# Reading a nanobody interface with isonitrile hydratase

The target is isonitrile hydratase: MKIAIVCFDNFTDIDVFLPWDLLNRVRLVGGISDWDVQLLGTEQSHISMSGLRIPMTGSISNIPFADAVIFASGKGVKDLYKNQQYINSIHVDPQRQLIGSMCSGSLLLGAKKLLTGKKATTYPSAVEQLKEFGVEVIEKSFVNEGNISTAAGCFAAQELSAWIIRTLLNEEMVDIVLETVQPVGKGLYF

The starting nanobody, numbered sequentially like the target and not by an antibody scheme, is: QVQLVETGGGLVQAGGSLRLSCATSGFSVRDSDSGWYRQAPGKERELVASISKDGKANYADSVKGRFTISRDNAKNTISLEMNSLKPDDTAVYYCNIHPESDPFADNWGQGTQVTVSS

The two are predicted to dock like this:
């Protein structure tokens, strides 16, 4: 199983690393060795919104080989969702792949015409831009439409990650992973 | 040096068959994710078929049931068997291979022309 997180310059750190960490717990805590989480970009590294240089694990040309693809958020989305060369370089198949977005990353799904006539959510400041793609914007933290899901707010990464784990594996693995990140006394106990 | 050479293209009548081959040197296809893409004039390059390193094959809807991708580890080749060809299949076909040893390598060949006449 391969899970790709698509990064770019000025990605929002937590919207990449929260799903990165949660999804890697399938291997590290859940013991599933055939579970590979990747950071994919257009260069060998990208600079996050916080200014960290983050190495990628591969190029975006690897996206077709992923079972699930998550599009990151950040200031960088505004440079990319109207960039036709970038959008055309992204090859996804929503009939075969699970496709997700964190926050403003939904604008990339809109530009790929994956959300036209569908319900979706996004970060509050991106709502009007997403509507321009013919999307019915729902004011919820997580919206699922078949093989496509959109998440709004960084902690919705838990629902997005749970959806991927549930669909590719099972609910028991969702419980194993998510329990490990709950506050003590509210899901994680001594 | 990594090299990819596509062969097997040509002119064929609608309903005919062709077999494309992608010969590789400089790395092993055994542990590589591989795909066949095509680009018709005035159109964007599109993924036609893919085969993962673990042998899972996937196809574009437009070619399902007609095309078959395969990997031959002994010959170090990736092949595309194309049956029931249609004029809409006319394009330059490219193989693309992602070796495990270099995940940033975006290896493309020169392509091979497939022309399907009605």
């Amino acid at each position: 199983m391969k899970i790709a997180i698509v990064c770019f310059d000025n990605f929002t750190d937590i919207d990449v690393f929260l799903p990165w960490d949660l999804l890697n717990r399938v291997r590290l805590v859940g013991g599933i060795s055939d579970w590979d989480v990747q950071l994919l970009g257009t260069e060998q590294s990208h600079i996050s919104m916080s200014g960290l240089r983050i190495p990628m694990t591969g190029s975006i040309s690897n996206i077709p080989f992923a079972d699930a693809v998550i599009f990151a958020s950040g200031k960088g989305v505004k440079d990319l969702y109207k960039n036709q060369q970038y959008i055309n370089s992204i090859h996804v198949d929503p009939q075969r792949q699970l496709i997700g977005s964190m926050c403003s990353g939904s604008l990339l799904l809109g530009a790929k015409k994956l959300l036209t006539g569908k319900k979706a959510t996004t970060y509050p400041s991106a709502v009007e831009q997403l509507k321009e793609f013919g999307v019915e914007v729902i004011e919820k933290s997580f919206v699922n439409e078949g093989n496509i899901s959109t998440a709004a707010g960084c902690f919705a990464a838990q629902e997005l990650s749970a959806w991927i784990i549930r669909t590719l594996l099972n609910e028991e693995m969702v419980d194993i992973v998510l329990e490990t990140v709950q506050p003590v006394g509210k899901g994680l106990y001594f | 040096q990594v090299q990819l050479v596509e062969t097997g293209g040509g002119l064929v009548q609608a309903g005919g068959s062709l077999r494309l081959s992608c010969a590789t040197s400089g790395f092993s296809v055994r542990d590589s994710d591989s795909g066949w893409y095509r680009q018709a004039p005035g159109k964007e390059r599109e993924l036609v078929a893919s085969i993962s390193k673990d042998g899972k094959a996937n196809y574009a809807d437009s070619v399902k049931g007609r095309f078959t991708i395969s990997r031959d580890n002994a010959k170090n080749t990736i092949s595309l068997e194309m049956n029931s060809l249609k004029p809409d299949d006319t394009a330059v076909y490219y193989c693309n291979i992602h070796p495990e040893s270099d995940p940033f390598a975006d290896n493309w060949g020169q392509g091979t022309q497939v022309t399907v006449s009605s």

All structures and binding changes here are computational predictions, unconfirmed by measurement.

## The CDR2 and CDR3 contacts

Trial 1. What verdict would you give the binder replacements N58D, P103T and D106N?

Result: Unfavourable; predicted binding goes down. In the starting design, our baseline, Asn58 rests on target Arg96 and Asp106 grazes target Ser61. Binder Pro103 packs against target Thr57 and makes a backbone hydrogen bond to Asn62. The variant cannot be placed reliably, so its contacts are unknown, though losing proline may loosen CDR3.

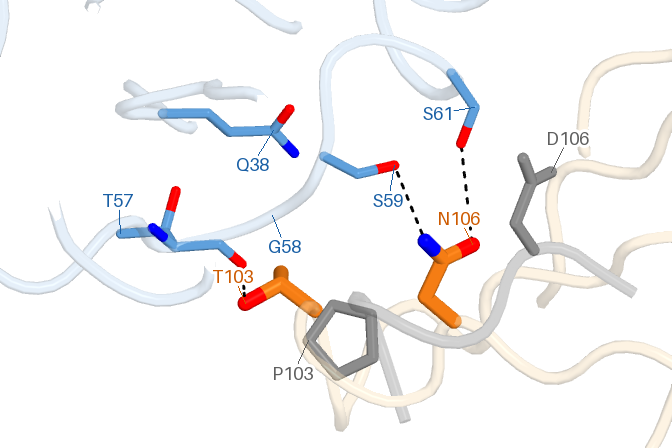
P103T and D106N near target Thr57 and Ser61, with old side chains gray, new ones orange and target residues blue. These views use one predicted model apiece and draw its polar contacts as dashes; a bond that most other predictions lack is treated as absent in the text.

Trial 2. Suppose I51W, H98V and D106H go in. What happens to binding?

Result: Predicted binding decreases. Binder His98 lies against target Ser61 and Phe65 and hydrogen-bonds to the Ser61 backbone, while binder Ile51 and Asp106 make only glancing contact. No dependable model of the new complex emerges, and no single replacement can be blamed.

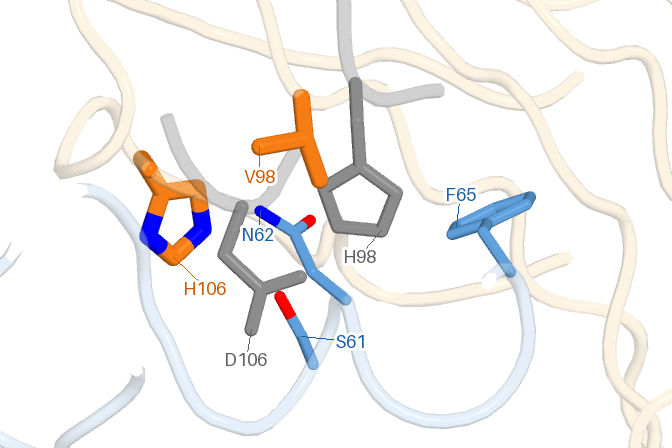
H98V and D106H beside target Ser61, Asn62 and Phe65.

Trial 3. Which label fits N58A with F104W: beneficial, detrimental or neutral?

Result: Detrimental, by prediction. Binder Phe104 covers a loop patch formed by target Gln44, Met56, Thr57 and Gly58. Tryptophan may be too bulky there, and alanine at binder position 58 offers target Arg96 less surface, but the variant's placement is too uncertain to tell.

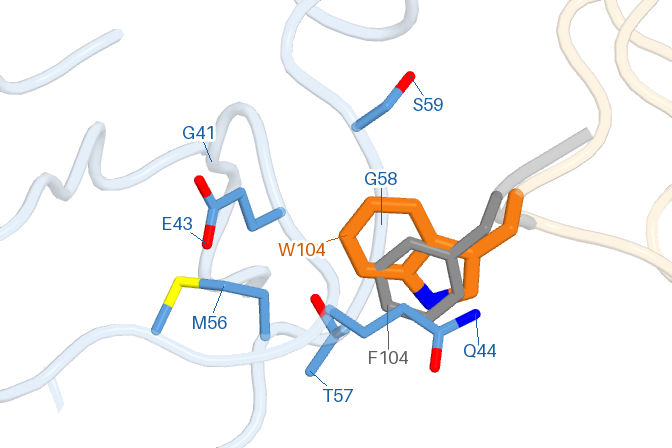
F104W among target Gln44, Met56, Thr57 and Gly58.

Trial 4. What is your verdict on I51V, N58D and F104W?

Result: Unfavourable; modelled binding goes down. These replacements trim binder Ile51 near target Phe65, put an acid by target Arg96 and again enlarge binder Phe104. An acid could pair with arginine, but there is no trustworthy structure to show that it does.

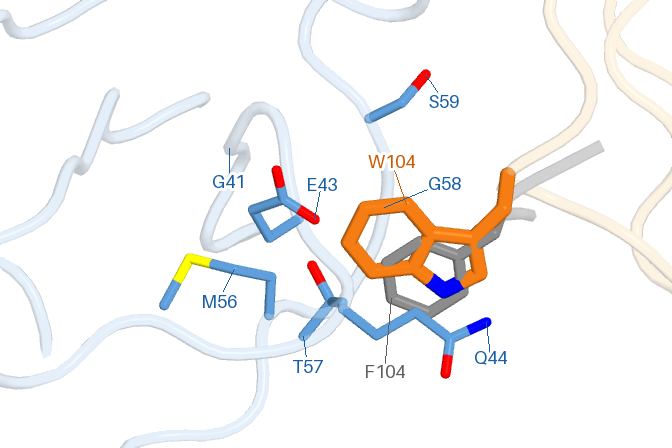
F104W with target Glu43, Gln44 and Met56 through Ser59.

## Around target Phe65 and Ser61

Trial 5. What happens to binding with D33N and S101D?

Result: Predicted binding increases, and this becomes the baseline. In CDR1, Asn33 gives up aspartate's salt bridge to target Lys2 but stays against Phe65. Binder residue 101 has no lasting contact in either form. Elsewhere, binder His98 gains packing with target Asn62, and binder Asp106 a hydrogen bond to target Ser61. The benefit may therefore be indirect, and neither replacement can claim it alone.

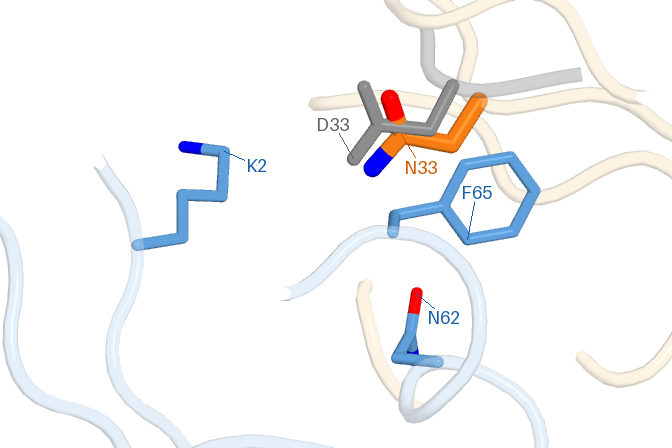
D33N near target Lys2, Asn62 and Phe65.

Trial 6. Is N33L with I51W beneficial, detrimental or neutral?

Result: Strongly detrimental in the prediction. Binder Asn33 packs against target Phe65, which binder Ile51 only brushes. Larger hydrophobic groups might seem to suit an aromatic ring, yet the variant finds no convincing fit, perhaps because of crowding.

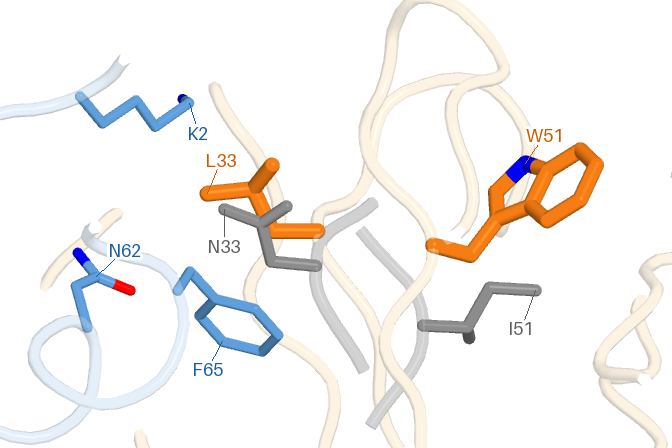
N33L and I51W near target Lys2, Asn62 and Phe65.

Trial 7. How would you judge S50N with F104H?

Result: Unfavourable; computed binding goes down. Binder Ser50 sits against target Phe65, and binder Phe104 against the target's Met56 patch. Asparagine needs more room than serine, and histidine is more polar than phenylalanine. Either could matter, but the new contacts are unresolved.

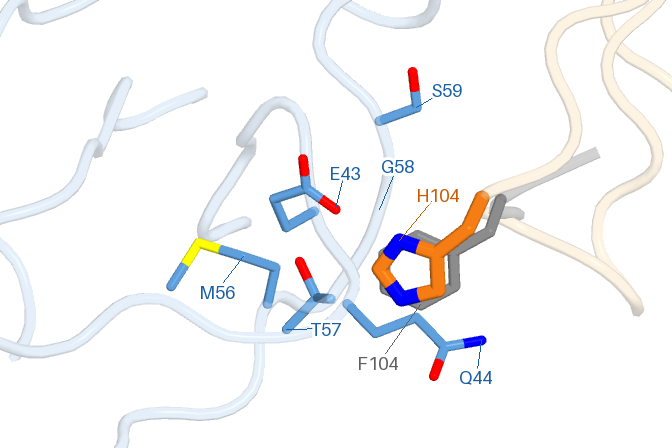
F104H beside target Gln44, Met56, Thr57 and Gly58.

Trial 8. Suppose H98V goes in alone. What happens to binding?

Result: Predicted binding increases greatly, and Val98 joins the baseline. At this CDR3 position, histidine makes two hydrogen bonds to target Ser61 and packs against Ser61, Asn62 and Phe65. Valine keeps only the Ser61 packing, while binder Asn33 gains a hydrogen bond to target Asn62. A compact nonpolar side chain may let the neighbouring loops settle better. Trial 2 includes the same replacement, so its companions or its different baseline probably hide the benefit there.

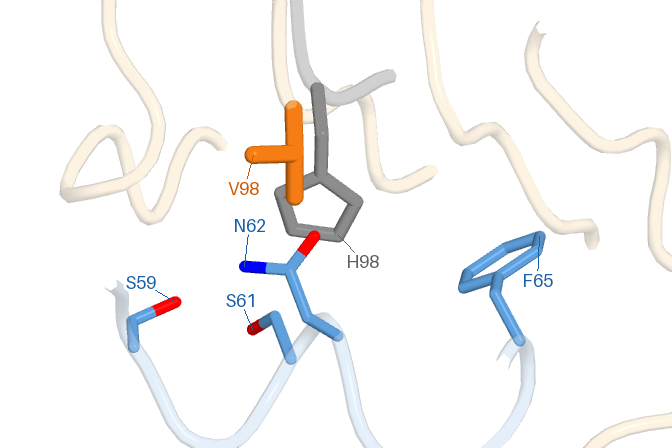
H98V with target Ser59, Ser61, Asn62 and Phe65.

Trial 9. Would you label G35P, I51V and N58R beneficial, detrimental or neutral?

Result: Strongly detrimental, as modelled. Binder Gly35 and Ile51 lie at the fringe of target Phe65, and binder Asn58 meets target Arg96. Proline could strain the backbone and the two arginines could repel, but without a credible bound arrangement both remain guesses.

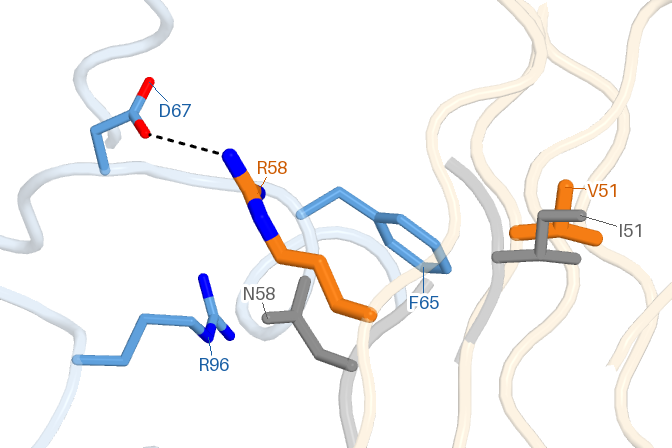
N58R and I51V near target Phe65, Asp67 and Arg96.

Trial 10. What verdict would you give S34L?

Result: Unfavourable; predicted binding falls sharply. At this CDR1 position, serine and leucine alike hardly reach target Phe65, but neighbouring binder Asn33 loses its hydrogen bond to target Asn62. The larger side chain may disturb the loop's shape.

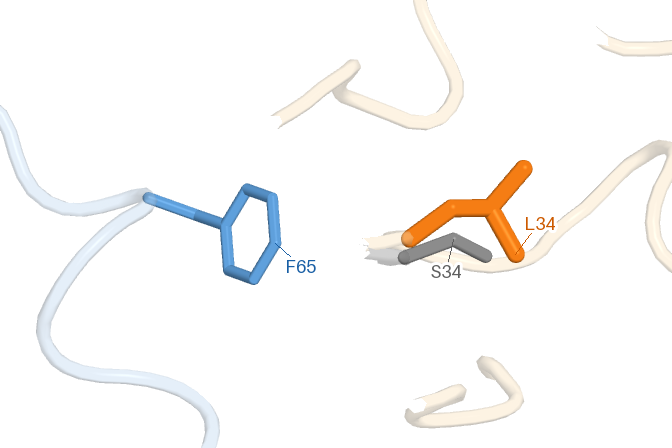
S34L beside target Phe65.

## Target Lys2 and the stretch from Met56 to Phe65

Trial 11. What happens to binding when D54E and D106N are introduced?

Result: Predicted binding increases, and both enter the baseline. In CDR2, Asp54 has no stable partner, whereas Glu54, one methylene longer, forms a salt bridge with target Lys2. Binder Asn106 preserves the hydrogen bond to target Ser61, and binder Ala105 gains a backbone hydrogen bond to target Ser59. The added reach is a plausible cause, though it is not tested alone.

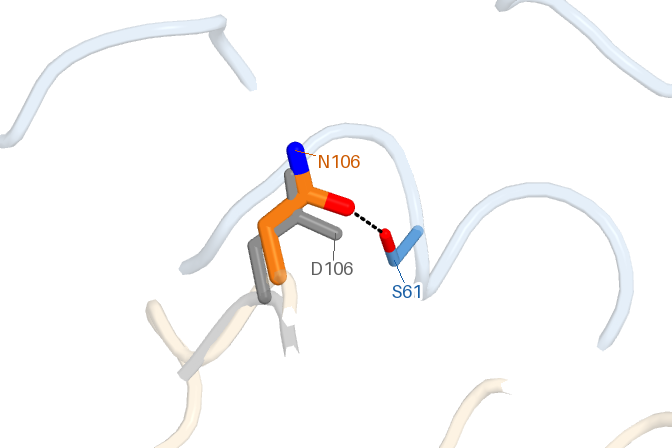
D106N beside target Ser61.

Trial 12. Are F104A, A105G and N106D together beneficial, detrimental or neutral?

Result: Beneficial, by prediction, and all three are carried forward. Binder Ala104 retains only target Gln44 from the patch that phenylalanine covers. Binder residues 103 and 105 lose their backbone hydrogen bonds to the target.

In exchange, binder Asp106 hydrogen-bonds to both target Ser59 and Ser61, binder Pro99 gains a backbone hydrogen bond to target Asn62, and binder Glu100 forms a salt bridge with target Lys2. Smaller residues may let CDR3 rearrange, trading aromatic packing for polar contacts along the loop.

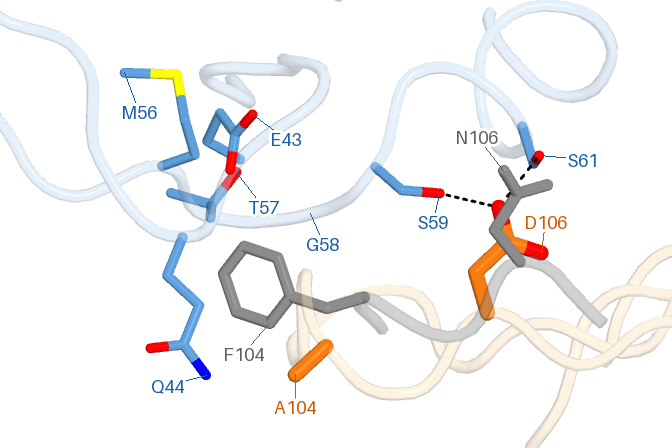
F104A and N106D near target Gln44, Met56, Ser59 and Ser61.

Trial 13. What is your verdict on S34R?

Result: Unfavourable; computed binding drops steeply. Binder Ser34 only skims target Phe65, and the arginine variant has no reliable docked structure. Since leucine also fares badly, limited room is a likelier explanation than charge alone.

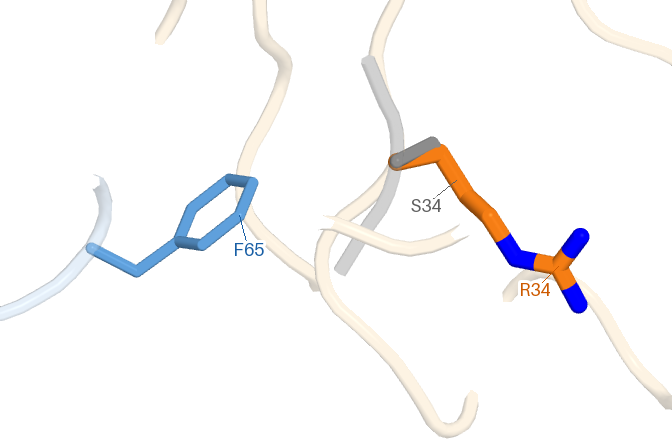
S34R near target Phe65, with the variant laid onto the earlier design's pose.

Trial 14. Suppose E54D and N96Y go in. What happens to binding?

Result: Predicted binding decreases greatly. Shortening binder Glu54 removes its salt bridge to target Lys2. At the base of CDR3, Asn96 scarcely meets target Ser61, while Tyr96 packs against target Phe65. That new aromatic contact either fails to repay the lost bridge or carries a cost of its own.

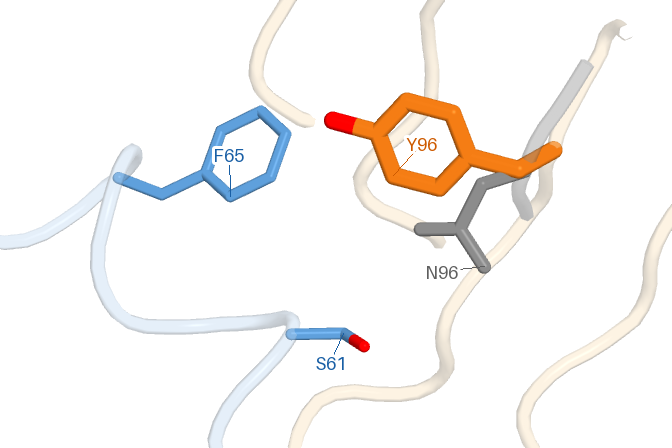
N96Y with target Ser61 and Phe65.

## CDR3 and its neighbours, from target Gln44 to Asn62

Trial 15. Which label fits P103T: beneficial, detrimental or neutral?

Result: Detrimental in the model. Threonine touches target Gln44, Met56 and Gly58 just as proline does. However, binder Val98 and Pro99 lose their contacts with target Asn62, and binder Ala104 leaves target Gln44. A new backbone hydrogen bond from binder Glu100 to Asn62 apparently does not compensate. Proline's rigid ring may hold the loop in position.

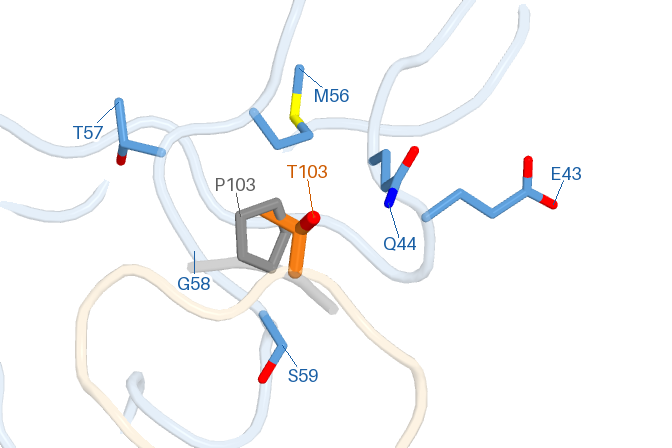
P103T beside target Gln44, Met56 and Gly58.

Trial 16. How would you judge S52V, V98Q and A104S?

Result: Unfavourable; predicted binding goes far down. In the baseline, binder Ser52 meets target Phe65, binder Val98 meets target Ser61 and Asn62, and binder Ala104 meets target Gln44. The variant cannot be positioned with confidence. Long, polar glutamine may undo valine's advantage, although the other replacements could contribute.

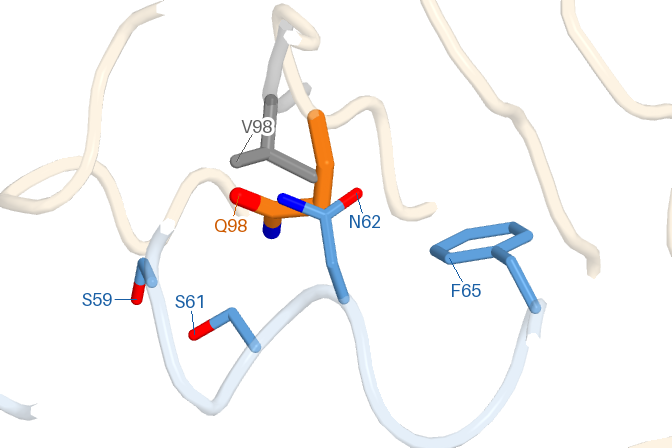
V98Q near target Ser59, Ser61, Asn62 and Phe65.

Trial 17. What happens to binding with P103F?

Result: Modelled binding decreases. Phenylalanine keeps proline's partners and adds target Gly41, Thr42, Glu43 and Ser59. Yet, as with threonine, binder Val98 and Pro99 let go of target Asn62, and binder Ala104 of target Gln44. Loop shape seems to matter more here than the area one side chain covers.

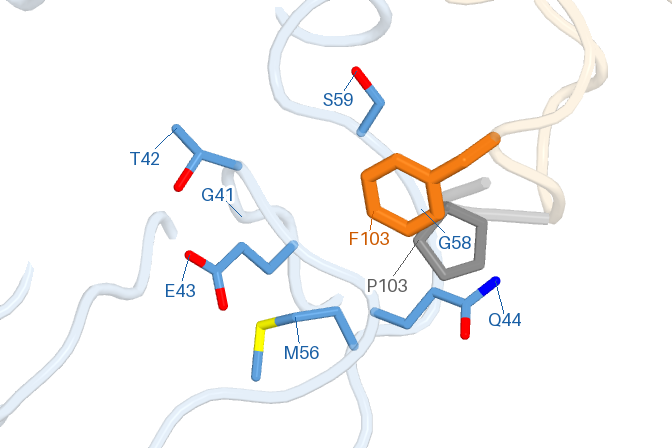
P103F among target Gly41 through Gln44, Met56, Gly58 and Ser59.

Trial 18. Are E54D, V98H and D101S beneficial, detrimental or neutral?

Result: Strongly detrimental, by prediction. Binder Asp54 loses the salt bridge to target Lys2, and binder His98 packs against target Ser61 but not Asn62. Binder residue 101 stays marginal to target Thr57. The binder's Pro99 hydrogen bond and Ala104 packing also disappear. This fits a preference for Glu54 and Val98 without separating their effects.

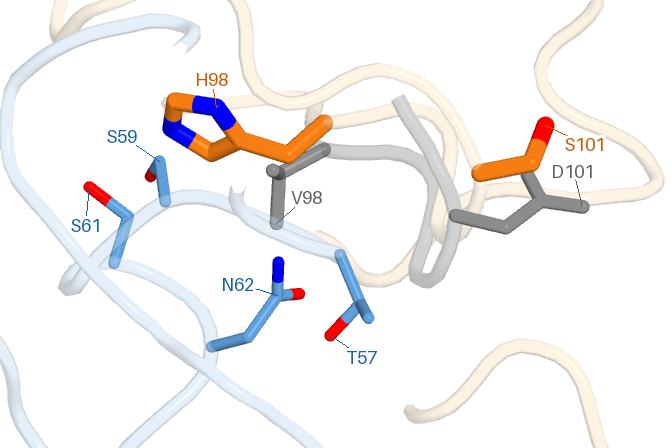
V98H and D101S near target Thr57, Ser59, Ser61 and Asn62.

## The whole interface

The best design comes from trial 12 and is predicted to bind far better than the start, with a confidently modelled interface. It carries D33N, D54E, H98V, S101D, F104A and A105G, while position 106 has returned to aspartate.

Its sequence is: QVQLVETGGGLVQAGGSLRLSCATSGFSVRDSNSGWYRQAPGKERELVASISKEGKANYADSVKGRFTISRDNAKNTISLEMNSLKPDDTAVYYCNIVPEDDPAGDNWGQGTQVTVSS

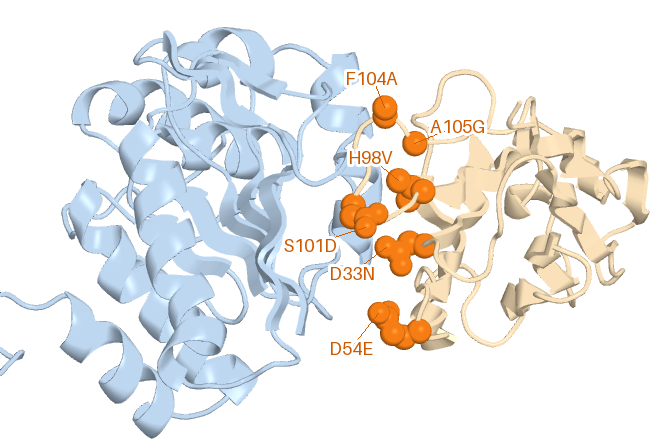
The final complex, with the target pale blue, the binder pale orange and side chains that differ from the start as orange spheres.

The predictions favour a close fit along target Ser59, Ser61 and Asn62. The binder supplies compact, nonpolar Val98, the only improvement isolated in a trial, along with hydrogen bonds from Asn33, Asp106 and the Pro99 backbone. Target Phe65 is met by the binder's small polar Asn33, Ser50 and Ser52, and target Lys2 by the long acidic side chains of binder Glu54 and Glu100.

At the target's Gln44 and Met56 patch, the favoured binder loop has rigid Pro103 followed by small residues. Binder Asn58 rests on target Arg96, and framework Tyr37, Glu44 and Leu47 meet target His91, Asn88 and Pro64, respectively.

The predictions argue against enlarging binder Ser34, replacing Pro103 or putting histidine at 98. With less certainty, because these replacements come in combinations, they also disfavour shortening binder Glu54, changing Asn58, and placing glutamine at 98 or tryptophan at 51 or 104. On this surface, preserving the shape of the binder's loops appears to be worth more than adding bulk.